# Designing a minibinder against a carboxymuconolactone decarboxylase-like protein

The target is a bacterial carboxymuconolactone decarboxylase-like domain-containing protein.

Target sequence: MAAERLNINEIDPQAFQPMYAMEKYIHGGTLGEDLLALVKIRASQINGCAYCLDMHGREAREAGVDNRRLDVLAGWREATALFSPRELAALALTEAVTMISAGGVPDDVWNDAAAQFPGTEMPLLLMAISAINVWNRLAVTTHQTLPNMPAAV

Starting binder: DLEELFDYQFKHFLEYLKDIQRKLKKGEKLTPFELWFAKHIYYQYFYPKGVTFEEFLEYLKEYR

Predicted starting complex, target first:
Amino acid sequence: MAAERLNINEIDPQAFQPMYAMEKYIHGGTLGEDLLALVKIRASQINGCAYCLDMHGREAREAGVDNRRLDVLAGWREATALFSPRELAALALTEAVTMISAGGVPDDVWNDAAAQFPGTEMPLLLMAISAINVWNRLAVTTHQTLPNMPAAV
Amino acid sequence: DLEELFDYQFKHFLEYLKDIQRKLKKGEKLTPFELWFAKHIYYQYFYPKGVTFEEFLEYLKEYR
């Protein structure tokens, strides 16, 4: 297991304040905690962020996302019957934005998302995807350690 | 110890924790962000100590 390179919060707690302001906007909006957790998990899977997966997996379960949907989330394109059209559009946009340097956001991905997330929902979704990507970068770059958990029996 | 842990959290997150503490004392509902933030702090620092979320909130409510 790689050692943590830097504990940003201990060195400069103010570094995360802009990120908490983004989270306040995101969680104060209308997307819902279950959708936000799916977006955060999917980006974290693509970016390989174990710290974020641990956190957002817990958030998803607390928001009522069942374990079967979480188990197949990385393969969601093969399991579309388990997700709503709104969730499918959000997942596709999450992947395209997360991998933005691979070719941008295809028009069909954008159009599906725009149909499902009208008005103020699109800025909320774009900011949620962007924020989780920032968290992923910080955690992976610094080898942020997972919190110790009491063992199950 | 828990007091030292709360001292650290209040030193670095005072604005958010003070709002949460005030609402807990008055019986007001936390916003979605405030709940998210409280859980973020709880799971990172207090859950590994064997503290329940309810105990964490009660200690936070009474912390001066």

All structures and outcomes here are computed predictions, and none has been checked by experiment.

## Mutant 1

What happens when the starting binder has glycine in place of Leu14 and phenylalanine in place of Tyr45?

Prediction: The pair is predicted to boost binding, and this mutant becomes the incumbent, the design on which further changes are made. Binder position 14, in helix 1, has no lasting target contact either way. In helix 2, position 45 loses its hydroxyl and rests against target Asn9 instead of hydrogen bonding to it, while binder Gln44 loses its bond to target Tyr51. Nonpolar packing may suit this spot, but neither change can be credited alone.

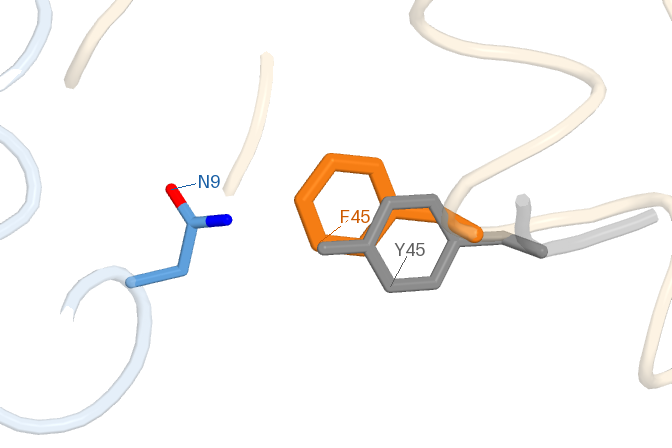
Phenylalanine in place of Tyr45 beside target Asn9, with the old side chain gray, the new one orange and the target blue. Here and below, any dashes link polar atoms that lie close in one sampled model; the text goes by what most predictions agree on, which may be fewer bonds.

## Mutant 2

How does the binder fare with tyrosine in place of Trp36 and leucine in place of Phe46?

Prediction: Predicted binding is about the same, so the incumbent stays. The smaller ring at binder position 36 still meets target Tyr20, Glu23 and His27, but drops the hydrogen bond to target Glu59. Position 46 stays off the interface. Gains elsewhere, including the restored bond from binder Gln44 to target Tyr51, may compensate.

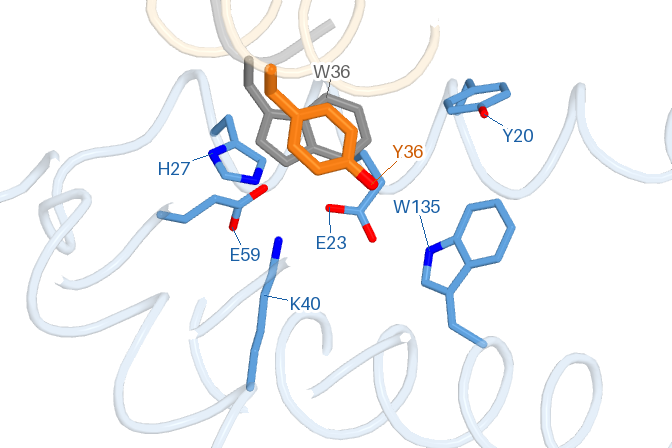
Tyrosine in place of Trp36, with target Tyr20, Glu23, His27 and Glu59.

## Mutant 3

What follows from arginine in place of Lys39 and leucine in place of Tyr47, both in helix 2?

Prediction: Predicted binding is stronger, and both changes are carried forward. Arginine preserves the salt bridge to target Glu62. Leucine still touches target Pro147, while a backbone hydrogen bond replaces packing against target Asn148. Binder His40 now reaches target Trp135, and binder Tyr43 meets target Tyr51 and hydrogen bonds to target Asp54. The helix may therefore sit better as a whole.

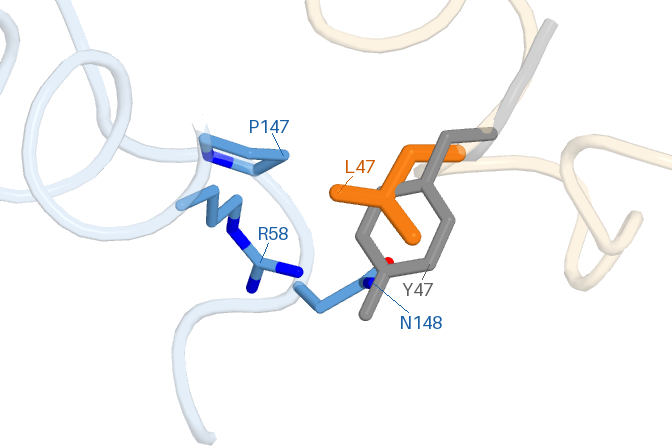
Leucine in place of Tyr47, with target Arg58, Pro147 and Asn148.

## Mutant 4

What is the effect of glutamine in place of Phe33 and phenylalanine in place of Tyr43?

Prediction: Together they are predicted to diminish binding sharply, and both are dropped. Binder Phe33 lies against target Glu23 and Lys24, whereas the polar glutamine leaves Glu23, bonds to the Lys24 backbone and touches target His27 and Gly28. Binder position 43 keeps its packing but, lacking a hydroxyl, loses the bond to target Asp54. Either loss could be responsible.

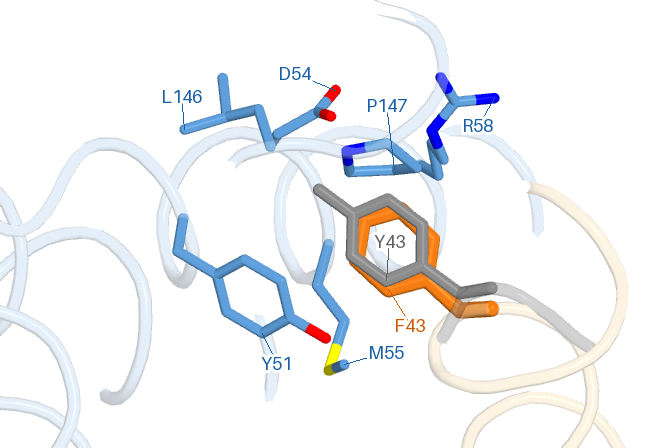
Phenylalanine in place of Tyr43, with target Tyr51, Asp54, Met55 and Arg58.

## Mutant 5

What about phenylalanine in place of Pro32 and methionine in place of His40?

Prediction: Predicted binding is weaker, and the incumbent stands. Binder position 32 goes from grazing the target to resting on its Glu33. Methionine keeps contact with target Tyr20 and Met55, but lacks histidine's hydrogen bond to Tyr20 and contact with target Trp135. Binder His12 also loses its backbone bond to target Gln17. These losses may outweigh the new packing.

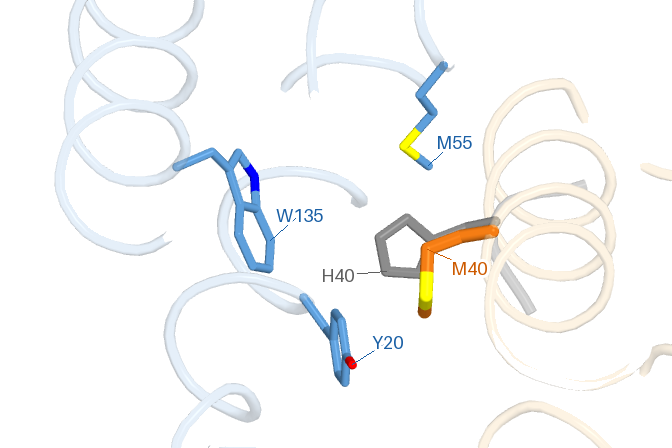
Methionine in place of His40, with target Tyr20, Met55 and Trp135.

## Mutant 6

How do phenylalanine in place of Tyr8 and lysine in place of Leu47 affect the binder?

Prediction: Predicted binding hardly moves, and neither change is kept. Binder position 8 trades a hydrogen bond to the backbone of target Asn9 for packing against target Pro13. Lysine retains leucine's contacts but brings a positive charge near target Arg58. Binder Tyr43 loses touch with that arginine, and binder Trp36 loses its bond to target Glu59. The contacts do not explain why this costs so little.

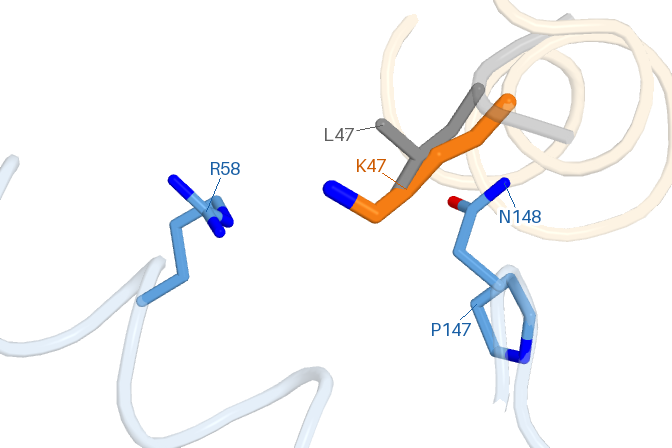
Lysine in place of Leu47, with target Arg58, Pro147 and Asn148.

## Mutant 7

What does asparagine in place of Phe13, in helix 1, do?

Prediction: This single change is predicted to boost binding and joins the incumbent. The phenylalanine ring lies against target Pro13 and Tyr20, while the small amide instead hydrogen bonds to target Gln17. A polar partner for Gln17 seems worth more here than aromatic bulk, even though binder His40 loses its hydrogen bond to target Tyr20.

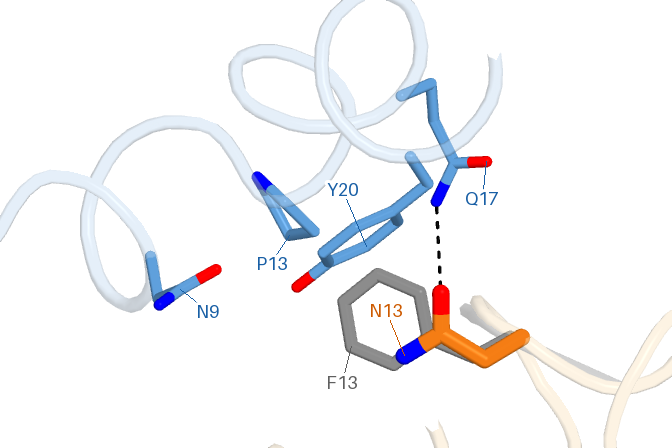
Asparagine in place of Phe13, with target Pro13, Gln17 and Tyr20.

## Mutant 8

What comes of phenylalanine in place of Tyr16 and leucine in place of Phe33?

Prediction: Predicted binding is far weaker, so the incumbent remains. Binder position 16 shifts from target Tyr20 to Lys24. Leucine, like glutamine earlier, keeps target Lys24 but exchanges Glu23 for His27 and Gly28. Binder Trp36 loses target Tyr20, and binder His40 swaps target Trp135 for Met55. Disrupted aromatic packing is a plausible cause, though the two changes cannot be separated.

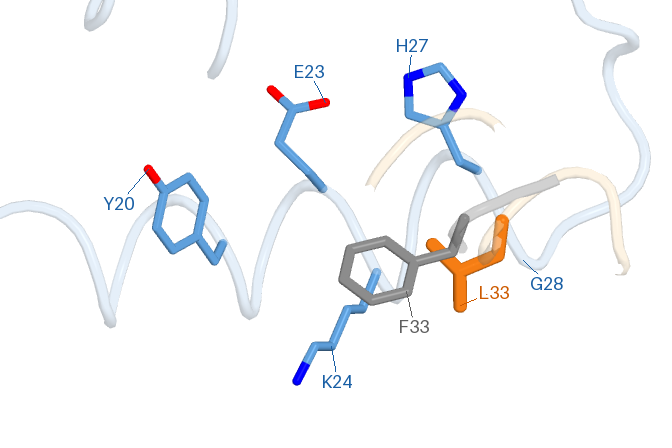
Leucine in place of Phe33, with target Glu23, Lys24, His27 and Gly28.

## Mutant 9

Where do methionine in place of Tyr8 and phenylalanine in place of Asn13 lead?

Prediction: They are predicted to diminish binding and are set aside. Methionine makes no lasting contact where tyrosine engages target Asn9 and Pro13. Phenylalanine covers target Pro13, Gln17 and Tyr20 but cannot supply the amide's hydrogen bond to Gln17. Helix 1 thus gives up polar contacts, and the renewed bond from binder His40 to target Tyr20 apparently cannot compensate.

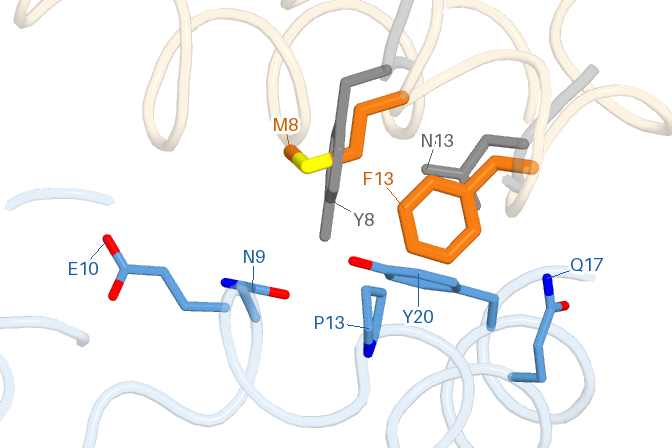
Methionine in place of Tyr8 and phenylalanine in place of Asn13, with target Asn9, Pro13, Gln17 and Tyr20.

## Mutant 10

How does asparagine in place of His12 compare?

Prediction: Predicted binding is essentially unchanged, and histidine stays. Both residues touch target Pro13 and make a backbone hydrogen bond to target Gln17, which suggests that the histidine ring is dispensable here.

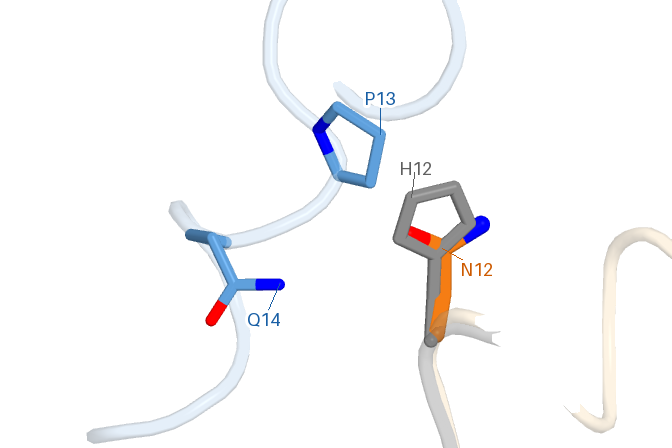
Asparagine in place of His12, with target Pro13 and Gln14.

## Mutant 11

What happens with proline in place of Leu47?

Prediction: Proline is predicted to diminish binding greatly and is not kept. Binder positions 47 and 48 both lose target Pro147, binder Phe45 loses target Asn9, and binder His40 loses target Trp135. Proline restricts the backbone and has no amide hydrogen, so it may distort the end of helix 2 and displace its neighbours.

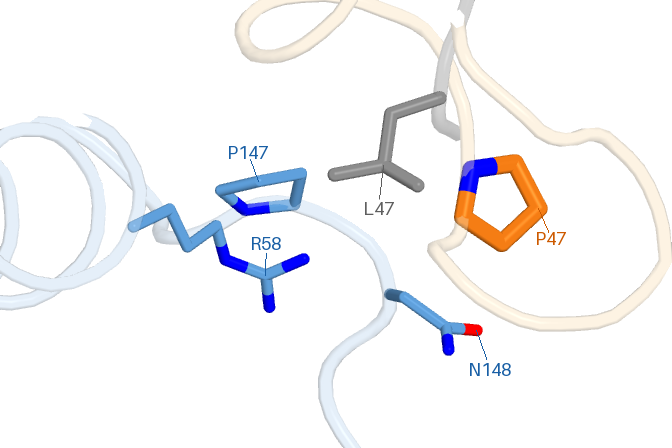
Proline in place of Leu47, with target Arg58, Pro147 and Asn148.

## Mutant 12

What results from phenylalanine in place of Asn13 and glutamate in place of Tyr59?

Prediction: Predicted binding is weaker than the incumbent's, and both are discarded. Binder position 13 again exchanges its hydrogen bond to target Gln17 for packing, consistent with mutants 7 and 9. Position 59, in helix 3, has no lasting target contact in either form, though an effect on the binder's fold remains possible.

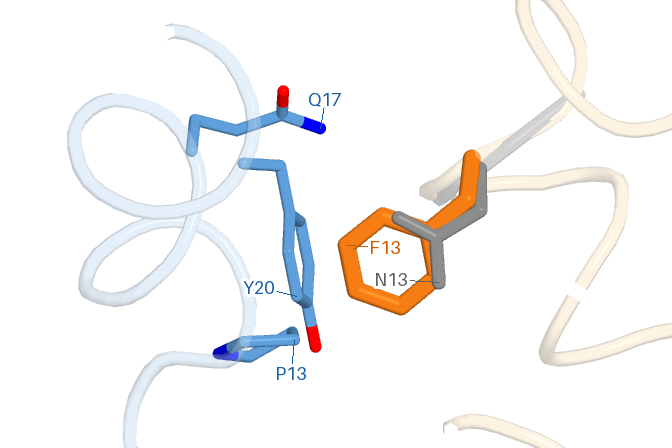
Phenylalanine in place of Asn13, with target Pro13, Gln17 and Tyr20.

## Mutant 13

How does the binder respond to alanine in place of Tyr43?

Prediction: With alanine, predicted binding is weaker, so tyrosine stays. Its ring nestles among target Tyr51, Asp54, Met55, Arg58 and Pro147, and it hydrogen bonds to Asp54. A methyl group only brushes this pocket, so lost packing and the lost bond probably both contribute.

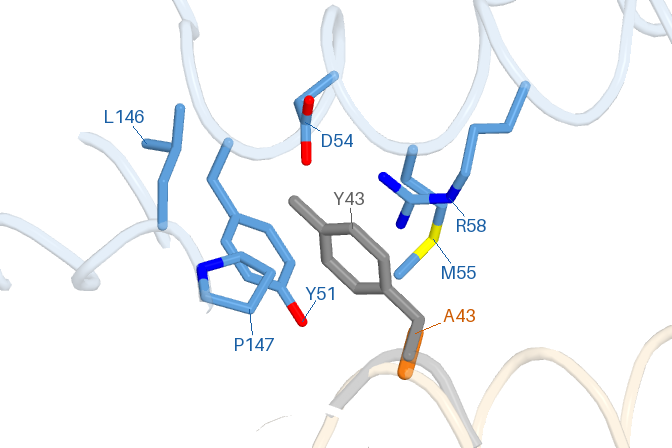
Alanine in place of Tyr43, with target Tyr51, Asp54, Met55, Arg58 and Pro147.

## Mutant 14

What does arginine in place of His40 bring?

Prediction: Predicted binding stays level, and the incumbent is retained. Arginine keeps target Trp135 and contacts target Met55 instead of Tyr20, while binder Tyr8 loses target Pro13. Arginine's long chain and flat tip may offer packing comparable to histidine's ring.

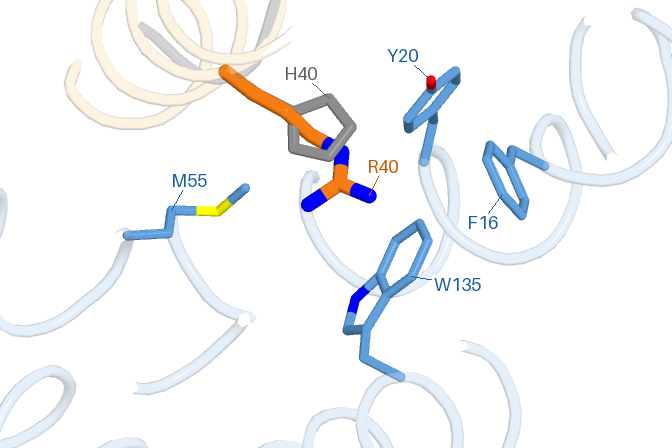
Arginine in place of His40, with target Phe16, Tyr20, Met55 and Trp135.

## Mutant 15

What if asparagine in place of His12 is combined with arginine in place of His40?

Prediction: Little difference in binding is predicted, and neither is adopted. Arginine again meets target Met55 and Trp135. Asparagine touches target Pro13 but now lacks the backbone bond to target Gln17, suggesting that this bond is not essential.

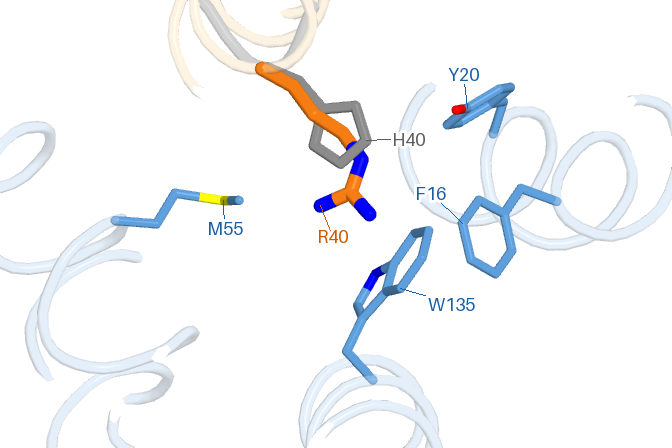
Arginine in place of His40 in the double mutant, with target Tyr20, Met55 and Trp135.

## Mutant 16

What is the effect of glutamate in place of Lys11?

Prediction: Predicted binding is much the same, so lysine stays. Neither side chain at this helix 1 position makes lasting contact with the target, which is probably why reversing the charge matters little.

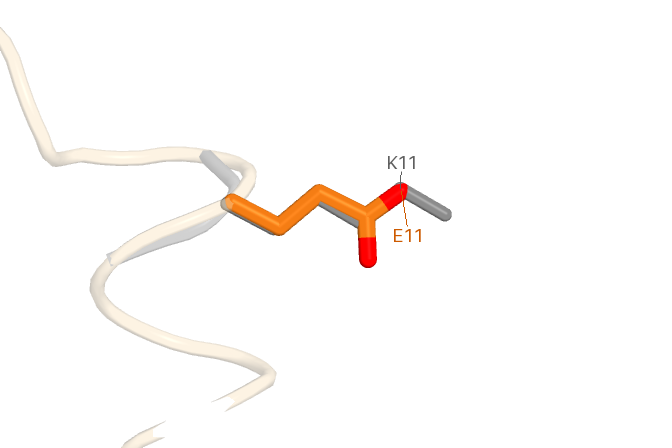
Glutamate in place of Lys11, with no target residue near enough to draw.

## Mutant 17

How does histidine in place of Arg39 fare?

Prediction: It leaves predicted binding about equal, and arginine is retained. Histidine, usually uncharged, still rests against target Glu62 but forms no salt bridge. The charge pairing therefore seems to add little.

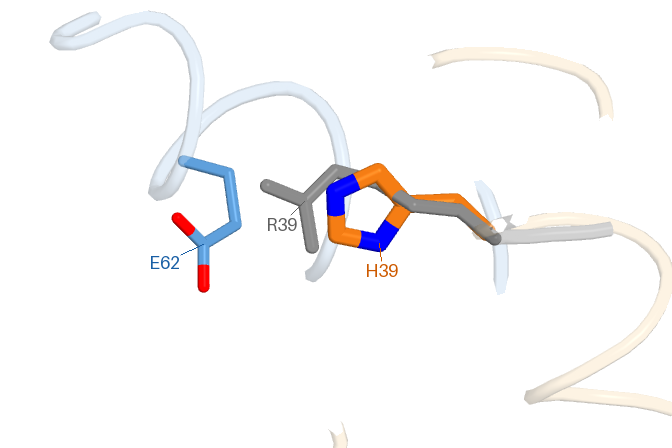
Histidine in place of Arg39, with target Glu62.

## The resulting design

The best design is mutant 7, whose predicted binding is far stronger than the starting binder's, with a confidently modelled interface. It carries asparagine in place of Phe13, glycine in place of Leu14, arginine in place of Lys39, phenylalanine in place of Tyr45 and leucine in place of Tyr47.

Final binder: DLEELFDYQFKHNGEYLKDIQRKLKKGEKLTPFELWFARHIYYQFFLPKGVTFEEFLEYLKEYR

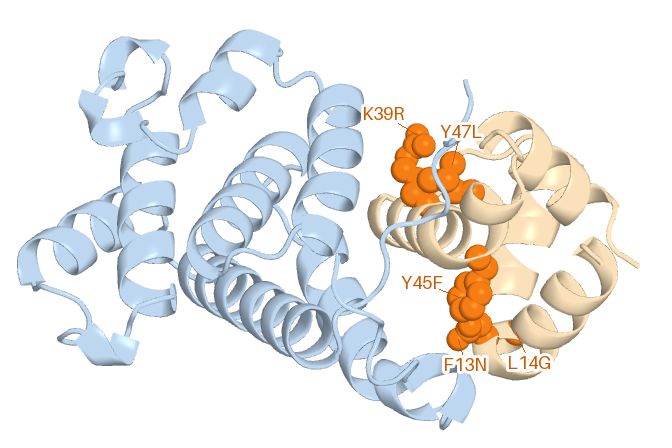
The final complex, with the target pale blue, the binder pale orange and side chains that differ from the start as orange spheres.

## What this target wants

In binder helix 1, the predictions favor asparagine over phenylalanine at position 13, where it hydrogen bonds to target Gln17. This is the only gain traced to a single change.

In helix 2, they favor tyrosine at 43, filling the pocket around target Met55 and bonding to target Asp54. Aromatic binder residues at 16, 33, 36 and 37 cover the target's Tyr20 to His27 stretch, with tyrosine apparently tolerated at 36. Binder position 40 accepts histidine or arginine, both reaching target Trp135. Binder Phe45 and Leu47 supply nonpolar contacts with target Asn9 and Pro147 respectively, although each arrives alongside another change. Binder positions 11, 12 and 39 tolerate the alternatives tried.

The predictions argue against proline at binder position 47 and alanine at 43. Replacing binder Phe33 also looks risky: both mutants that do so have far weaker predicted binding, though each carries a second change.